# A nanobody interface on a DUF559 domain-containing protein

A phenylalanine on a helix, with an arginine about one turn away on either side, marked the binding site on this bacterial DUF559 domain-containing protein. The binder was a nanobody (VHH), numbered here sequentially along its chain. All structures and outcomes were computed, and no affinity was measured.

Target sequence: MSEPSSLERTFTFYWRALADGLPEPERECRFASPRRWRFDFAWPAQRVAVECDGGTYSGGRHTRGDGYRRDAEKLNAASALGWRVFRVTADMLRDDPHGVVDMVRAAVERREGDGRF

Starting nanobody: EVQLVESGGGLVQPGGSLRLSCAASGRIDSDYVGGWYRQAPGKGRELVAGINPDGSEKGYADSVKGRFTISRDNAKNTLYLQMNSLRPEDTAVYYCAFLLEGRGGSGGADYLYWGQGTLVTVSS

In the starting model, nanobody residues V33, Y37, A97, L99 and L112 surrounded that phenylalanine, target F13. Framework L47 lay against target Y14, L18, P97 and H98, while nanobody D31, R45 and E57 formed salt bridges with target R9, D20 and R94, respectively. Each candidate was made from, and compared with, the best design so far, called the reference. All edits were in the nanobody.

## The helix face around F13

The first candidate combined N52L, A97L and E101Y, and modelled binding fell far below that of the reference. In CDR3, A97 had rested on target F13 and E101 had grazed R9; N52 in CDR2 had brushed S6 and T10. The candidate had no reliable pose, so its new contacts were unknown. Leucine may have crowded a space suited to alanine, although no edit was tested alone.

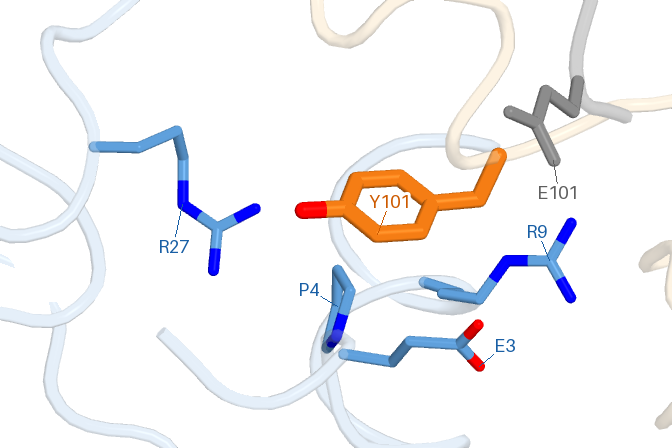
E101Y near target E3, P4, R9 and R27, with the old side chain in gray, the new one in orange and target residues in blue. The close-ups each come from a single predicted structure, whose polar contacts are dashed; the text counts only contacts that most of the models share.

With G35Y and L100Q, predicted binding worsened sharply. G35 in CDR1 had just reached target F13, whereas L100 in CDR3 had no persistent contact. The complex could not be modelled with confidence, perhaps because a tyrosine ring needed room that glycine had left for the helix.

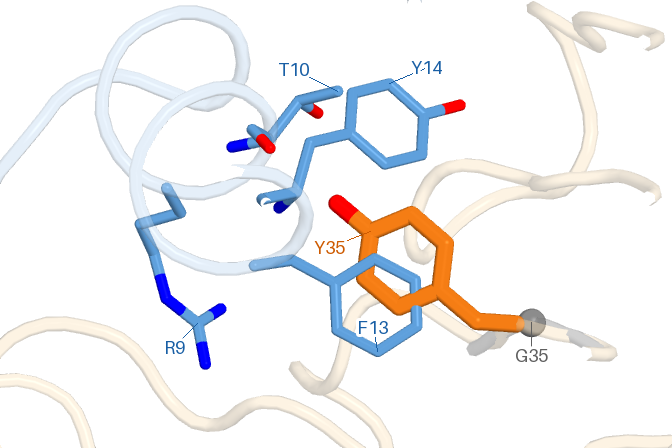
G35Y beside target R9, T10, F13 and Y14.

The candidate carrying D31Q, G50L and N52L was predicted to bind far less tightly than the reference. D31 in CDR1 had held target R9 through a salt bridge and a backbone hydrogen bond. Glutamine removed its charge, while the leucines added greasy bulk where CDR2 had skimmed target S6, T10 and Y14. Without a dependable pose, these effects could not be separated.

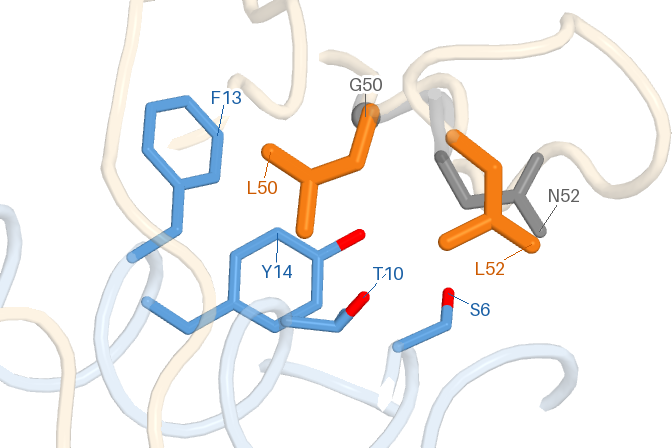
N52L and G50L near target S6, T10, F13 and Y14.

D31E, Y32W and L99V together gave a much worse predicted binder. Glutamate kept the charge facing target R9 but extended it by one carbon, and valine shortened a CDR3 side chain that had lain against R9, T12 and F13. Y32 in CDR1 had made no lasting contact. The pose was uncertain, but either altered reach could have spoiled the fit.

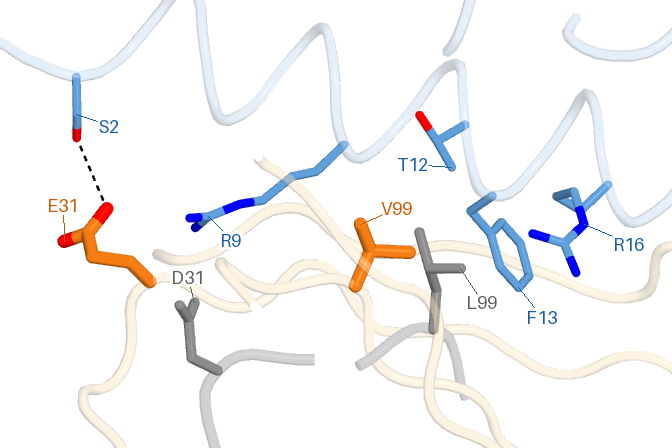
L99V and D31E with target R9, T12, F13 and R16.

The combination of D31E, V33L and L100Y seemed, in the model, to hurt binding severely. V33 in CDR1 had nestled against target R9, T10 and F13, while L100 had no regular partner. No convincing pose emerged. Lengthening both residues 31 and 33 may have held CDR1 away from the helix, even though their chemical character was preserved.

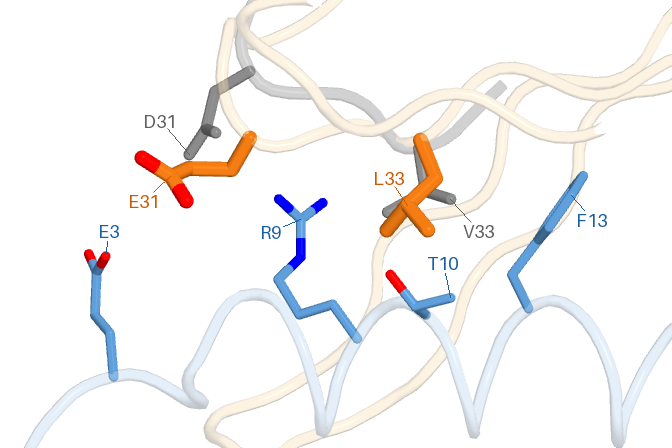
V33L and D31E facing target E3, R9, T10 and F13.

N52H, A97F and D110E strongly disfavored predicted binding. Rings replaced N52, near target S6 and T10, and the small A97, against F13. D110 in CDR3 had shared a backbone hydrogen bond with R16, which glutamate could in principle retain. Placement was unreliable, but a second loss involving a larger residue 97 was consistent with limited space there.

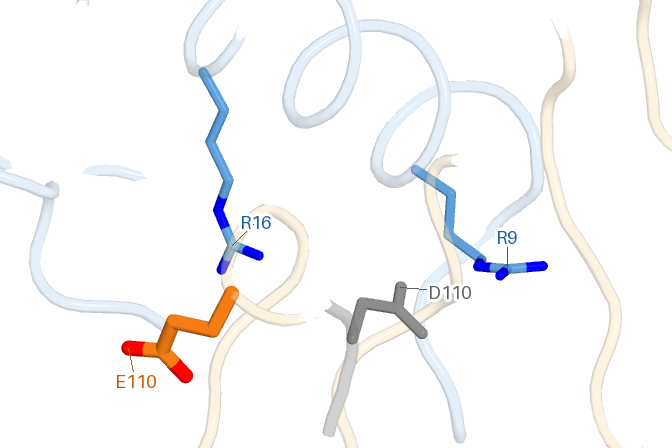
D110E near target R9 and R16.

According to the model, Y32D and L99R moved binding steeply downward. Y32 had lacked a stable partner, but L99 had covered target T12 and F13 beside R9. Arginine brought a positive charge to this nonpolar contact, close to target R9 and R16. That was a plausible cost, though there was no trustworthy pose to confirm it.

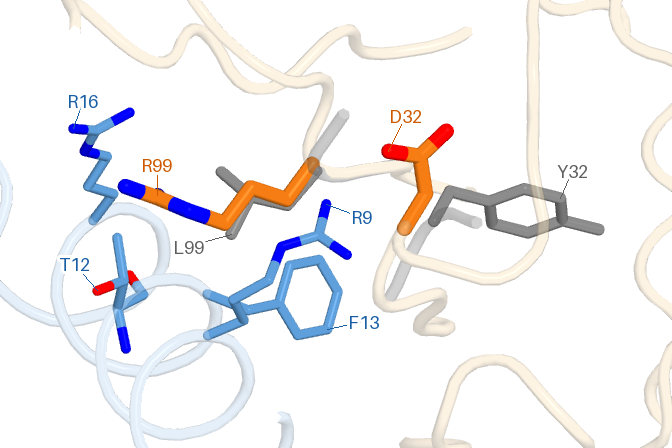
L99R and Y32D with target R9, T12, F13 and R16.

Predicted binding with Y32D, G35L and L99W deteriorated greatly. Both G35 and L99 had bordered target F13, and both became larger, while Y32D added a charge at a position without firm contact. The model settled on no clear arrangement. Hydrophobicity alone was evidently insufficient, and shape may have mattered more.

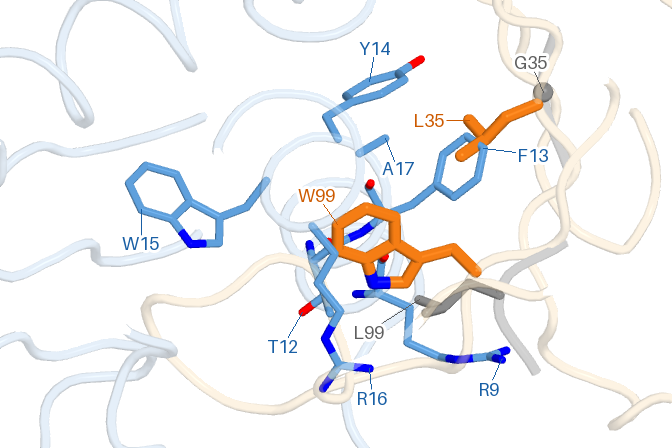
L99W and G35L along target R9, T12, F13, Y14 and R16.

## The flanks near R94 and the amino terminus

The E57R and E101T candidate was expected to bind much more weakly than the reference. E57 in CDR2 had formed a salt bridge with target R94, and E101 had sat at the edge of R9. The edits removed both acids and reversed the charge facing R94. Repulsion was a reasonable inference, although the pose was unresolved.

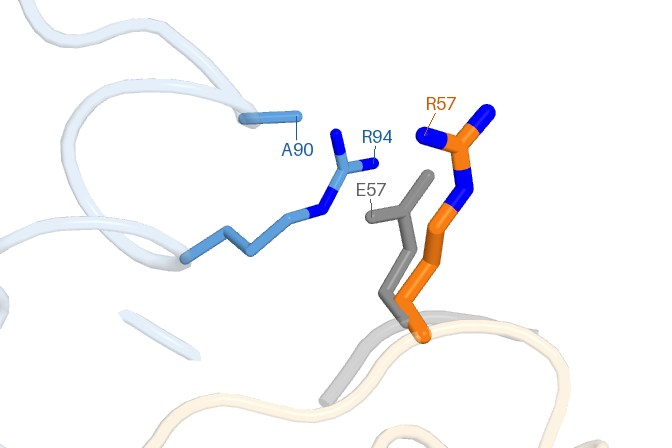
E57R opposite target A90 and R94.

D31N and G108W produced a better predicted binder, which became the reference with both edits carried forward. N31 kept the backbone hydrogen bond to target R9 and replaced the salt bridge with another hydrogen bond, so a charge was not essential there. Residue 108 in CDR3 had no consistent contact as either glycine or tryptophan, and these contacts did not explain the gain. In this model, R9 also formed a salt bridge with nanobody D110 and a backbone hydrogen bond with L99.

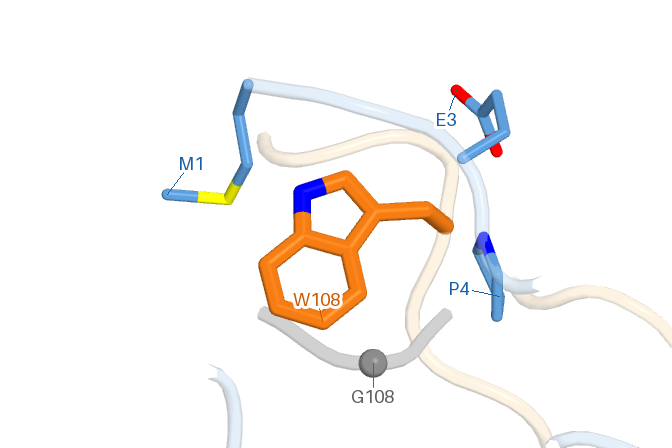
G108W near target M1, E3 and P4.

G50M, E101W and W108Y appeared to harm modelled binding badly. E101 had lain near the like-charged target E3, and W108 had no settled partner. Removing the acid might have helped, but methionine also added bulk where G50 had skimmed target Y14. The candidate lacked a credible pose, leaving the cause open.

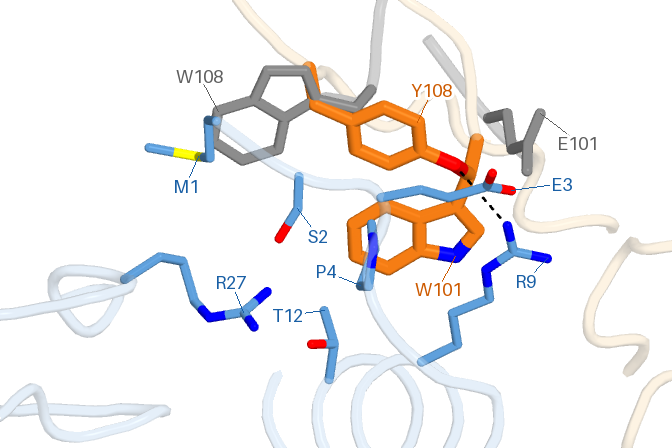
W108Y and E101W with target E3, P4, R9 and R27.

G35H, G59K and E101Y weighed heavily against predicted binding. The glycines had made only glancing contacts, G35 with target F13 and G59 in CDR2 with Y14, L93 and R94. Tyrosine removed the acid near E3, but histidine may have crowded F13, and lysine added positive charge near R94. No well-defined pose was available to test these ideas.

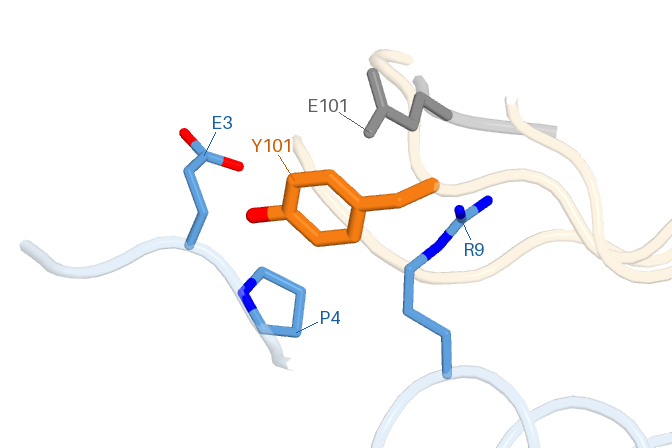
E101Y beside target E3, P4 and R9.

## The loops around R9

With V33N, L100Q and G107H, modelled binding moved neither up nor down appreciably, and the reference was retained. N33 still rested on target F13 and hydrogen-bonded to T10, but lost valine's contact with R9. The backbone bond between nanobody L99 and R9 also disappeared, so gains and losses may have balanced. Neither Q100 nor H107 in CDR3 engaged the target steadily. The tolerance of L100Q here pointed to G35Y as the likelier problem in the second candidate.

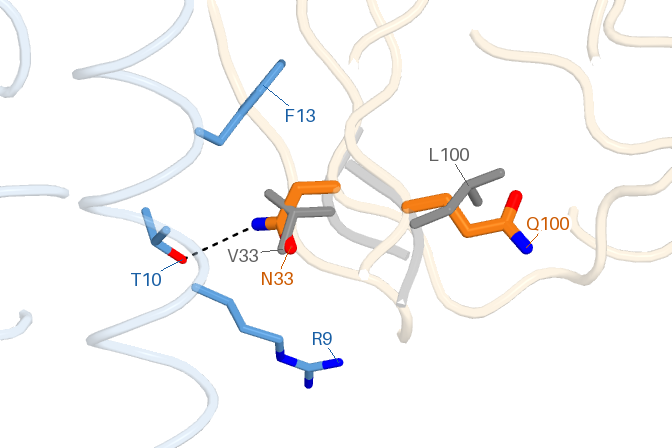
V33N and L100Q near target R9, T10 and F13.

Predicted binding dropped markedly with L99W and D110N. L99 had fitted against target T12 and F13, and D110 had formed a salt bridge with R9 and a backbone hydrogen bond with R16. Enlarging the first or neutralizing the second could have been costly, but the pose was too uncertain to distinguish them.

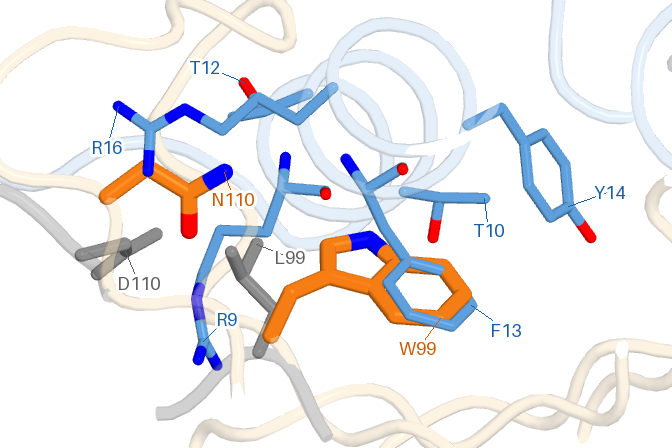
L99W and D110N with target R9, T12, F13 and R16.

The N31S and Y32I candidate was computed to bind far less tightly than the reference. Where N31 had hydrogen-bonded to target R9, the shorter S31 only brushed it, and I32 lost tyrosine's faint contact with the same arginine. The backbone bond from nanobody L99 to R9 was lost too. A new salt bridge between nanobody E101 and R9 apparently failed to compensate.

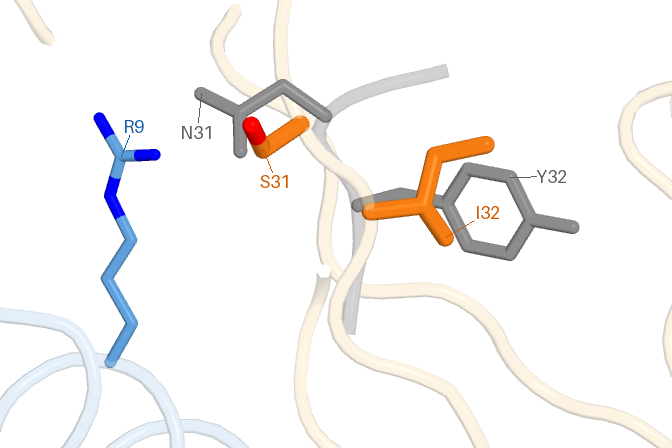
N31S and Y32I beside target R9.

G34A, E101F and R103D yielded a better predicted binder than the reference, and all three were carried forward. F101 packed against target P4 and R9, replacing an acid that had sat unfavorably near E3. A34 in CDR1 grazed F13 as glycine had, and residue 103 in CDR3 remained without a steady partner. Elsewhere, nanobody W108 settled onto P4 and N52 hydrogen-bonded to S6. D110 moved its salt bridge from R9 to R16, while the backbone bonds of L99 to R9 and D110 to R16 were lost. The phenylalanine offered a plausible explanation, but it was not isolated, and earlier candidates with tyrosine or tryptophan there had fared poorly alongside other edits.

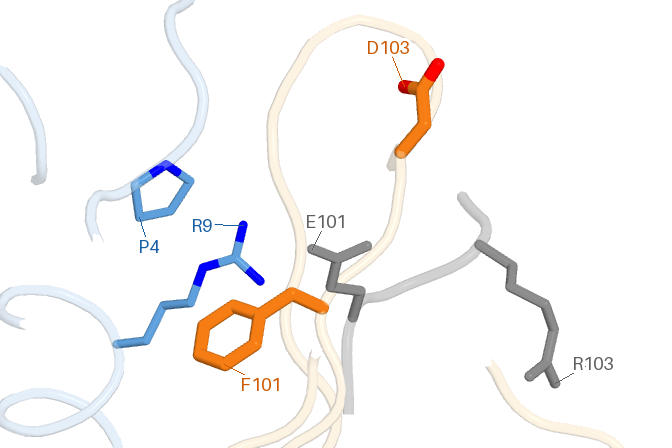
E101F and R103D with target P4 and R9.

In the model, G50I and L99S seemed highly damaging to binding, and the reference stood. Isoleucine added a branched side chain where G50 had only just met target Y14, while serine removed most of the nonpolar surface that L99 had set against T12 and F13. With no secure pose, both crowding and lost packing remained possible causes.

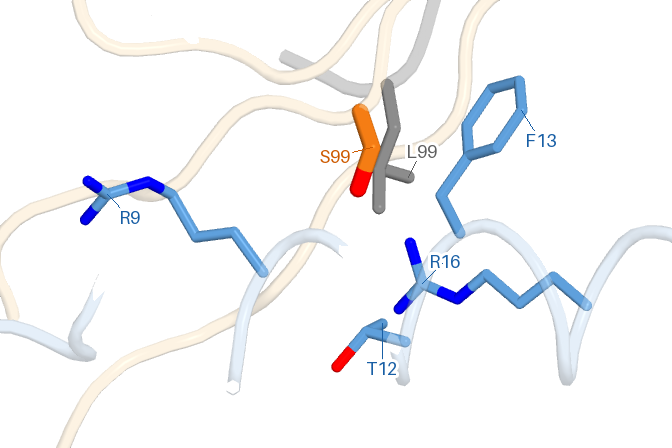
L99S near target R9, T12, F13 and R16.

## The complete interface

The best design carried D31N, G34A, E101F, R103D and G108W. It was predicted to bind better than the starting nanobody, with moderate confidence in its interface.

Final nanobody: EVQLVESGGGLVQPGGSLRLSCAASGRIDSNYVAGWYRQAPGKGRELVAGINPDGSEKGYADSVKGRFTISRDNAKNTLYLQMNSLRPEDTAVYYCAFLLFGDGGSGWADYLYWGQGTLVTVSS

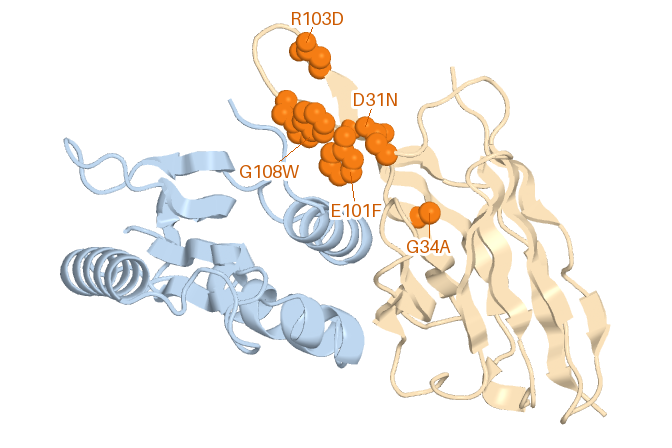
The final complex, with the target in pale blue, the nanobody in pale orange and side chains that differ from the start as orange spheres.

The predictions favored a close, mostly nonpolar fit around target F13, supplied by nanobody V33, Y37, A97, L99 and L112, with asparagine tolerated at 33. Framework L47 covered the neighboring Y14, L18, P97 and H98, and W114 rested on A17. Toward the target's amino terminus, the favored design placed aromatic F101 and W108 against P4.

Around this core, the predictions favored matched polar partners: nanobody N31 at target R9, N52 at S6, acidic D110 at R16 and R27, acidic E57 at R94, and basic R45 at D20.

The changes to avoid, as far as combined edits could show, were enlarging G35, G50 or A97, replacing L99 or N52, and placing a positive charge opposite target R94. Overall, the predictions favored keeping the central fit intact and adding contacts at its edge.